# Side-chain replacements in an antibody Fv directed at LHP1

The starting design is an antibody Fv modelled against a mostly helical face of the HTH La-type RNA-binding domain of LHP1, from Cryptococcus neoformans var. grubii serotype A. Nothing here is measured: every structure and every change in binding is a computed prediction.

Target: VPNLDPLRFYVLGQVEYYFSMQNLAMDFFLRQQMDSEGWIDIAMIASFNRIKSLTPETSIVRECMILSNYLEVREDKVRLSGAESHRWVLP

Starting design: VH: EVQLVQSGAEVKKPGESLKISCKGSGYTFSSYFIGWVRQMPGKGLEWMGDIYIRISGAYYSEKFKVQVTISADKSISTAYLQWSSLKASDTAMYYCARTLGPEPYEFAYWGQGTLVTVSS VL: DIVMTQTPLSLSVTPGQPASISCRSSQSFEDIDGDISLHWYLQKPGQSPQLLIYEASNRFEGVPDRFSGSGSGTDFTLKISRVEAEDVGVYYCMQFYRPPRTFGQGTKVEIK

Co-folded model of the target and the binder:
């Protein structure tokens, strides 16, 4: 969505990186936070230092996640959309 | 290998329009930020703006946001920097650069530059 | 906007001797997961800038180990332990602690 303010512009890029294959293949900590259906607390993502340096507000992080086609948001949780939702869950 | 290949040098007159290009290869173009950096003759580097390719959204330096348009065509893996009306003060080298990873932080891969000369 | 101030603006070095370049920010950078969004670039004569050091202290791939970066808060340093002829050019720091990105004004390194 064009005309995002700078915080939302960069937060969107950062959150999509966390859920990218490039990151998830190496990020066992993030995968450990997933429940059996792939859900992670948005507050957990918002607490990451890279995100906090951009915004202290979890609500902004949530708004950016909703803008992403890769992500599915339900209440206070987030996961990868669609067929990828369970791919990175740890056994 | 990641490469950014820019369009060739331009010689223009004040008032003319111009669109220069930056073609990315060797990576998933849509996943990254591309920035544009100006270097006036004999001067340092100035950040002009970034584009997040996936959303085709751009964020501009205040200095440049009225002067240029940053855009992309994902189908040909190309980002653009565009002026509607060039001024002599736009004479400079223009670089595109991609971030190290999909995160928006450091530029790691740079195009070769496009020299734009605007003179009457 | 965060202003990055480099010193010296010009440096003339005998080959094989060390060199040190400083970059000072107008705002303190707090350590974020050990990541400090301060980066160093070299622009050799006639070439595009190239990344040397990212996040204050990490060498980019292919960068010789004679280059090192350090610093925190407002003060950041790039060191070259033994300057070689190929190290000639202009060195820039860049921050992305807070948008917008800003560069230092550059430090020209020459061999005498």
């Amino acid at each position: 969505v064009p005309n995002l303010d700078p915080l939302r512009f960069y937060v969107l890029g950062q959150v999509e990186y966390y859920f990218s294959m490039q990151n998830l293949a190496m990020d066992f900590f993030l995968r450990q936070q997933m429940d059996s259906e792939g859900w992670i607390d948005i507050a957990m993502i918002a607490s990451f230092n890279r995100i906090k340096s951009l915004t202290p507000e979890t609500s902004i992080v949530r708004e950016c996640m909703i803008l992403s086609n890769y992500l599915e948001v339900r209440e206070d949780k987030v996961r990868l959309s669609g067929a990828e939702s369970h791919r990175w869950v740890l056994p | 290998e990641v490469q950014l290949v820019q369009s060739g040098a331009e010689v223009k007159k004040p008032g003319e329009s111009l669109k220069i290009s930056c073609k990315g290869s060797g990576y998933t173009f849509s996943s990254y930020f591309i920035g544009w950096v100006r270097q006036m003759p004999g001067k340092g580097l100035e950040w002009m703006g970034d584009i997040y390719i996936r959303i085709s959204g751009a964020y501009y330096s205040e200095k440049f946001k009225v002067q240029v348009t940053i855009s992309a065509d994902k189908s040909i893996s190309t980002a653009y920097l565009q002026w509607s009306s060039l001024k002599a003060s736009d004479t400079a080298m223009y670089y595109c650069a991609r971030t190290l990873g999909p995160e928006p932080y450091e530029f790691a891969y740079w195009g070769q530059g496009t020299l734009v000369t605007v003179s009457s | 906007d965060i202003v990055m101030t480099q010193t010296p603006l010009s440096l003339s070095v005998t080959p094989g001797q060390p060199a040190s370049i400083s970059c000072r920010s107008s705002q303190s950078f707090e350590d974020i997961d050990g990541d400090i969004s301060l980066h160093w670039y070299l622009q050799k004569p006639g070439q595009s800038p190239q990344l040397l050091i990212y996040e204050a202290s990490n060498r980019f791939e292919g960068v010789p180990d004679r280059f090192s970066g350090s610093g925190s808060g407002t003060d950041f340093t790039l060191k070259i332990s033994r300057v070689e002829a190929e190290d000639v050019g202009v060195y820039y720091c860049m921050q992305f602690y807070r948008p917008p990105r800003t560069f230092g004004q550059g430090t020209k390194v020459e061999i005498k």

Numbering is sequential along each chain, and antibody residues are marked VH or VL. VH Phe33, Asp50, Tyr52, Ile55 and Tyr59 cover the target helix that bears Phe9, Tyr10, Leu12 and Gly13, while VH Arg54 pairs with target Glu16. CDR-H3 reaches target Gln14, Tyr17 and Gln22, and the VL loops lie mainly around target Asn49 and Arg50. Each mutant is built from and compared with the template, the best design so far.

## VH S31H

VH Ser31, in CDR-H1, makes no lasting contact with the target. With histidine in its place, predicted affinity is essentially unchanged, and the template is kept. Histidine finds no steady partner either, which probably explains the indifference.

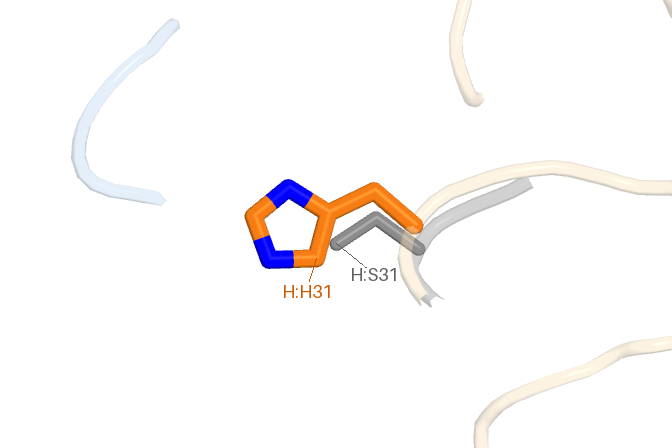
VH S31H, with no target residue near enough to draw; close-ups show old side chains in gray, new ones in orange and target residues in blue. In every panel, a dashed line is a polar contact in that particular model; only those that persist from model to model count as bonds in the text.

## VH Y52I, I55Y and Y59L

In CDR-H2, VH Tyr52 covers target Phe9, Leu12 and Gly13 and hydrogen-bonds to Glu16. VH Ile55 touches target Leu12, and VH Tyr59 lies against target Pro6, Phe9 and Tyr10. Replacing all three is computed to be strongly unfavorable, and the mutant is discarded. It cannot be placed reliably on the target, so loss of aromatic packing is only a plausible cause.

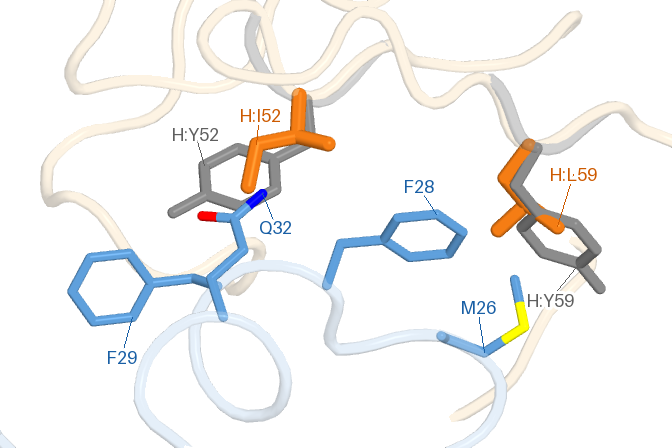
VH Y52I and Y59L, with the old binder superimposed on the new pose, near target Met26, Phe28, Phe29 and Gln32.

## VH E103H and Y105D

Both original CDR-H3 residues hydrogen-bond to target Gln14. VH Glu103 also rests against target Tyr17, while VH Tyr105 touches target Arg50 and bonds to its backbone. Predicted affinity is higher for the double mutant, which becomes the template.

VH His103 lies against target Tyr17, and VL Pro99 gains target Leu54. However, VH Asp105 has no steady partner, and VL Asp35 loses its salt bridge to target Arg50. The contacts do not readily explain the gain.

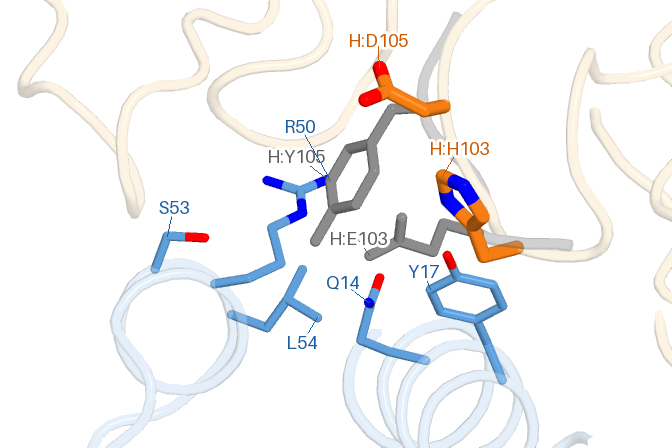
VH E103H and Y105D with target Gln14, Tyr17, Arg50, Ser53 and Leu54.

## VL I32D

VL Ile32, in CDR-L1, leans on target Asn49 and Arg50. Aspartate here is computed to be about neutral and is not adopted. It only grazes target Lys52, but neighboring VL Asp33 forms a salt bridge with that lysine. New polar contacts may offset the lost packing.

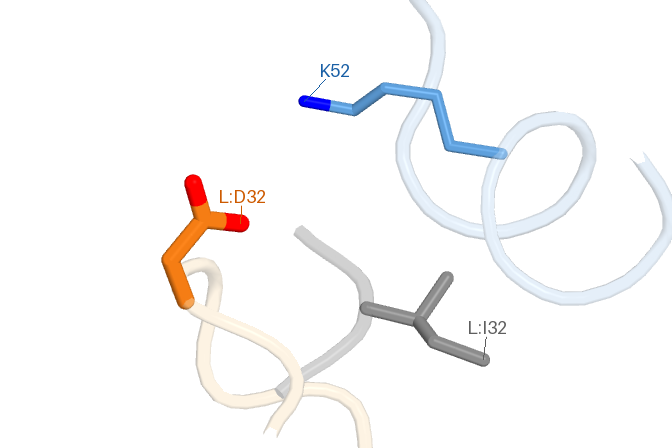
VL I32D beside target Lys52, with the old binder superimposed on the new pose.

## VH R54Q

VH Arg54 forms a salt bridge with target Glu16 and touches Tyr70. With glutamine, predicted affinity is lower, so arginine stays. Glutamine still reaches target Tyr70 but no longer engages Glu16, and VH Tyr52 and Ile55 both lose target Leu12. The charge pair probably helps hold CDR-H2 against the helix.

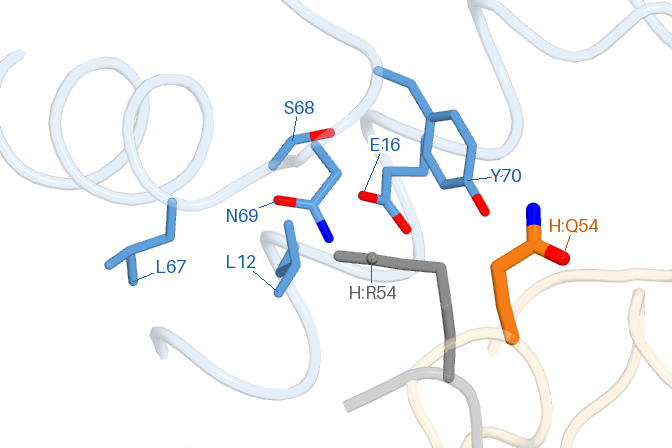
VH R54Q with target Leu12, Glu16 and Leu67 through Tyr70.

## VH F33M and Y59F

VH Phe33 sits over target Phe9, Tyr10 and Gly13, and VH Tyr59 over target Pro6, Phe9 and Tyr10. The two replacements together give much lower predicted affinity, and neither is kept.

VH Phe59 retains the partners of the tyrosine, whereas VH Met33 misses target Gly13, and CDR-H2 loses contact with target Leu12. Glycine leaves a shallow patch on a helix that a flat ring may cover better than a flexible chain. The missing tyrosine hydroxyl could also matter, since this mutant does not separate the two changes.

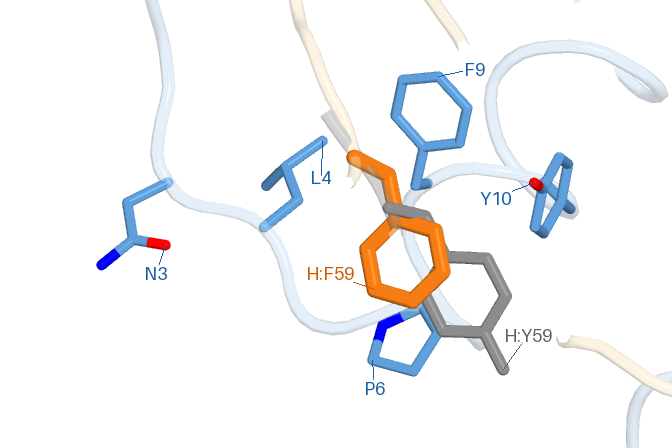
VH Y59F with target Asn3, Leu4, Pro6, Phe9 and Tyr10.

## VH S30T and G101R with VL Y97F

Neither VH Ser30 nor VH Gly101 consistently touches the target, and VL Tyr97 bonds to target Arg50 through its own backbone. This combination is computed to be slightly favorable and becomes the template.

VH Thr30 remains free, and VL Phe97 keeps the backbone bond. VH Arg101 now lies against target Tyr17, and VH His103 gains a hydrogen bond to target Gln14. Arginine packs well against aromatic rings, which may contribute, although its effect is not isolated.

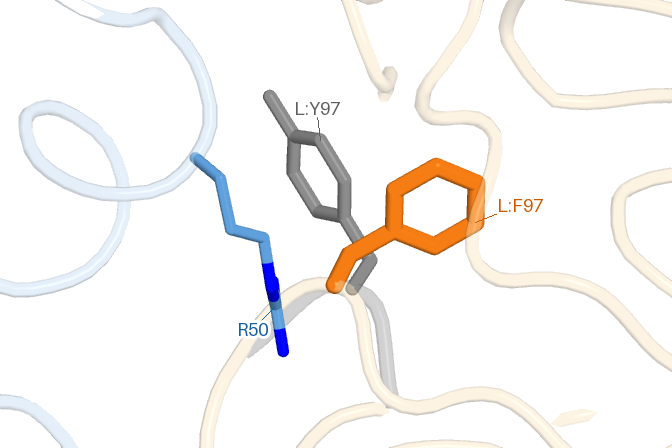
VL Y97F beside target Arg50.

## VH D50Y

VH Asp50 touches target Phe9 and hydrogen-bonds to Tyr10. Predicted affinity is far lower with tyrosine, and the template stands. No reliable binding geometry emerges. A likely reading is that a bulky ring cannot fit where the short carboxylate meets the hydroxyl of target Tyr10.

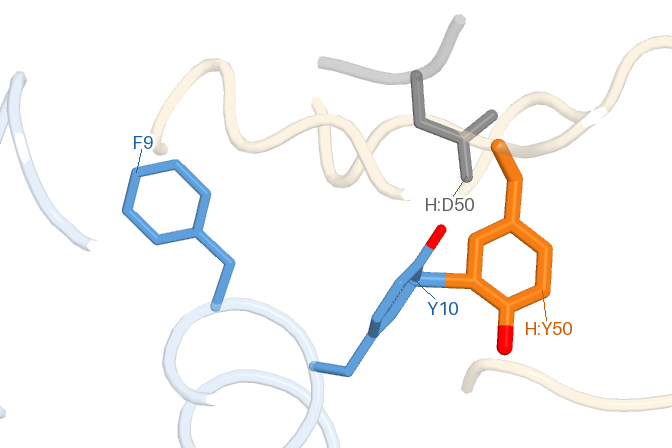
VH D50Y with target Phe9 and Tyr10.

## VH H103W with VL P99F

VH His103 hydrogen-bonds to target Gln14 and touches Tyr17, while VL Pro99 nestles against target Tyr10 and Leu54. Enlarging both is computed to be highly unfavorable, and the mutant is set aside. Its position on the target is too uncertain for contacts to be read. Crowding at either site, or a changed CDR-L3 shape without the proline, could be responsible.

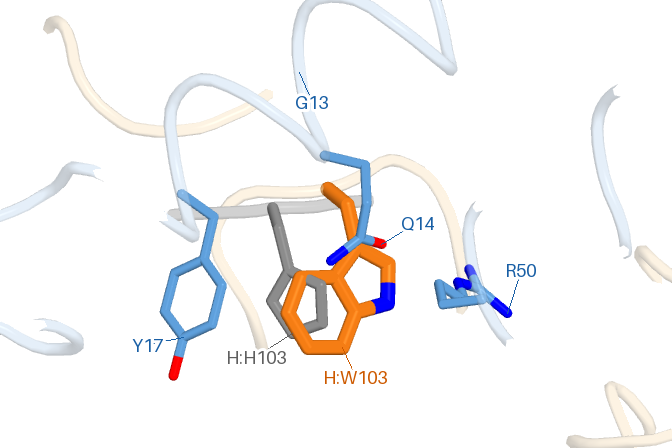
VH H103W with target Gly13, Gln14, Tyr17 and Arg50.

## VH I55L

VH Ile55 contacts target Leu12. Exchanging it for its isomer leaves predicted affinity about level, so the template retains isoleucine. Leucine keeps target Leu12, reaches Phe9 and makes a backbone hydrogen bond with Val1, but VH Phe33 and Asp50 lose their packing against target Phe9. The replacement seems to redistribute contacts without net benefit.

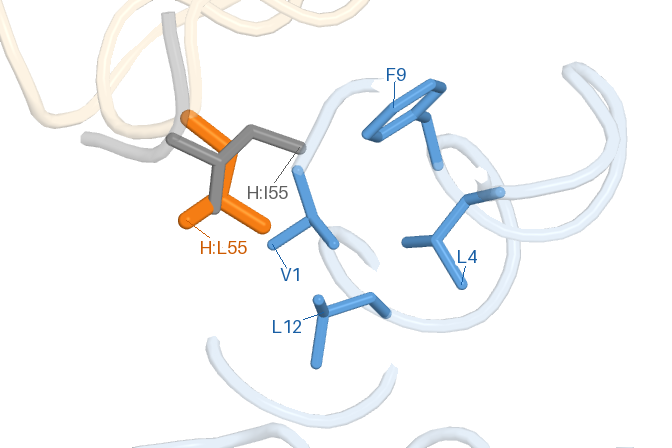
VH I55L with target Val1, Leu4, Phe9 and Leu12.

## VH P102E

VH Pro102 rests against target Tyr17 and Gln22. Glutamate at this position is computed to be favorable, and the mutant becomes the template.

VH Glu102 hydrogen-bonds to target Ser20 and, through its backbone, to target Gln22, against which it still packs. This polar edge of the site appears to suit a residue with more hydrogen-bonding capacity than proline, which has neither a polar side chain nor a backbone NH.

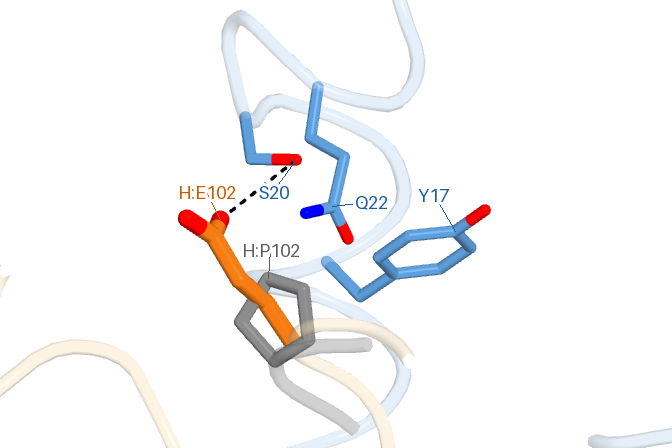
VH P102E with target Tyr17, Ser20 and Gln22.

## VH Y52Q with VL F97L

VH Tyr52 spans target Phe9, Leu12, Gly13 and Glu16, whereas VL Phe97 merely brushes target Arg50 and Ser53. The double mutant has lower predicted affinity and is dropped.

VH Gln52 retains only target Phe9, and VH Phe33 and Ile55 also lose packing. VL Leu97 makes backbone hydrogen bonds to target Arg50 and Ser53. These apparently fail to compensate for poorer coverage of the helix, though neither replacement is tested alone.

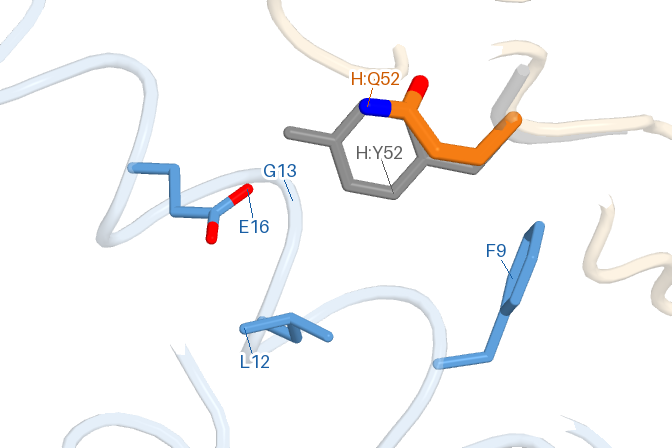
VH Y52Q with target Phe9, Leu12, Gly13 and Glu16.

## VH P104L with VL D35Y

VH Pro104 touches target Tyr10, and VL Asp35 touches target Arg50. The paired replacements are computed to be unfavorable, leaving the template unchanged.

Both new side chains reach further: VH Leu104 adds target Arg50, and VL Tyr35 hydrogen-bonds to that arginine while touching target Asn49 and Ser53. Yet VH His103 loses its hold on target Gln14. A disturbed CDR-H3, or the removal of negative charge near target Arg50, may outweigh the added packing.

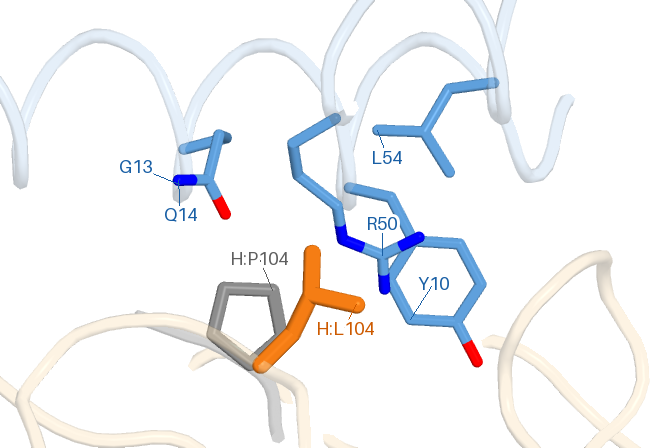
VH P104L with target Tyr10, Gly13, Gln14, Arg50 and Leu54.

## VH D105K with VL D33N and P99S

VH Asp105 lies just within reach of target Arg50, VL Asp33 touches and backbone-bonds to target Asn49, and VL Pro99 contacts target Tyr10 and Leu54. Predicted affinity is lower when all three change, and none is carried forward.

VH Lys105 brings positive charge close to target Arg50, VL Asn33 has no steady contact, and VL Ser99 only skims target Pro6 and Tyr10. Charge repulsion and lost packing are both plausible causes.

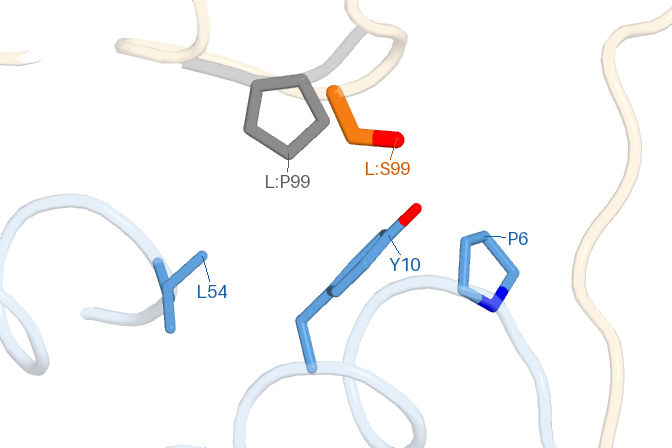
VL P99S with target Pro6, Tyr10 and Leu54.

## VH R54Y

In the current template, VH Arg54 still forms its salt bridge with target Glu16. Tyrosine is computed to be strongly unfavorable and is rejected. The ring lies against target Glu16 and Tyr70 but supplies no positive charge, while VH Phe33 loses target Gly13 and VH Tyr52 loses target Leu12. As with glutamine, a neutral side chain appears unable to stand in for the charge pair.

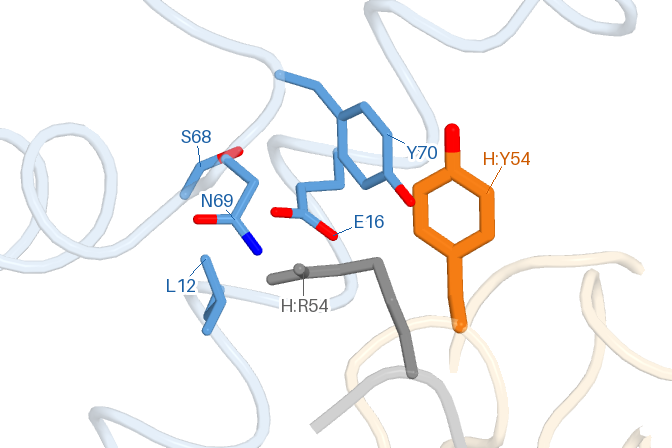
VH R54Y with target Leu12, Glu16, Ser68, Asn69 and Tyr70.

## The design with VH S30T, G101R, P102E, E103H, Y105D and VL Y97F

The best design is the template established by VH P102E. Its predicted affinity is much higher than that of the starting design, although confidence in the modelled interface is only moderate.

Final design: VH: EVQLVQSGAEVKKPGESLKISCKGSGYTFTSYFIGWVRQMPGKGLEWMGDIYIRISGAYYSEKFKVQVTISADKSISTAYLQWSSLKASDTAMYYCARTLREHPDEFAYWGQGTLVTVSS VL: DIVMTQTPLSLSVTPGQPASISCRSSQSFEDIDGDISLHWYLQKPGQSPQLLIYEASNRFEGVPDRFSGSGSGTDFTLKISRVEAEDVGVYYCMQFFRPPRTFGQGTKVEIK

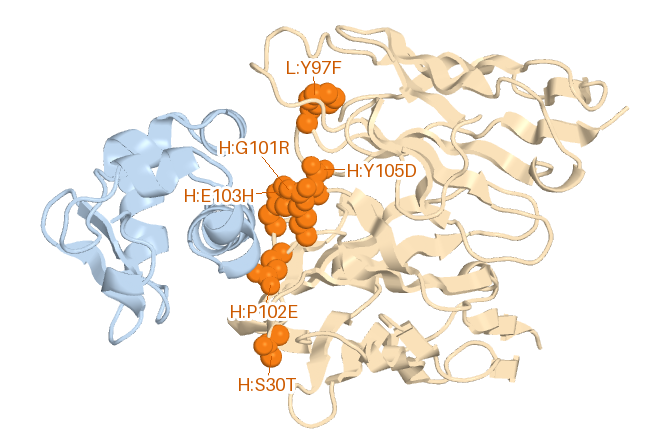
The final complex, with the target in pale blue, the Fv in pale orange and side chains that differ from the start as orange spheres.

## What the predictions favor against LHP1

The predictions favor an aromatic cover over target Phe9, Tyr10, Leu12 and Gly13, supplied by VH Phe33, Tyr52 and Tyr59, with isoleucine or leucine at VH 55. Single replacements support a short hydrogen-bond acceptor at VH 50 for target Tyr10, a positive charge at VH 54 for target Glu16, and glutamate at VH 102 for target Ser20 and Gln22.

Combined replacements give less certain support to arginine at VH 101 and histidine at VH 103 beside target Tyr17, prolines at VH 104 and VL 99 against target Tyr10, and acidic residues near target Asn49 and Arg50. VH 31 and VL 32 tolerate the changes tried.

The predictions argue against bulk at VH 50, a neutral residue at VH 54, loss of the central aromatic rings and, more tentatively, positive charge next to target Arg50. Added contacts elsewhere are not expected to help if they come at the cost of the fit along the central helix.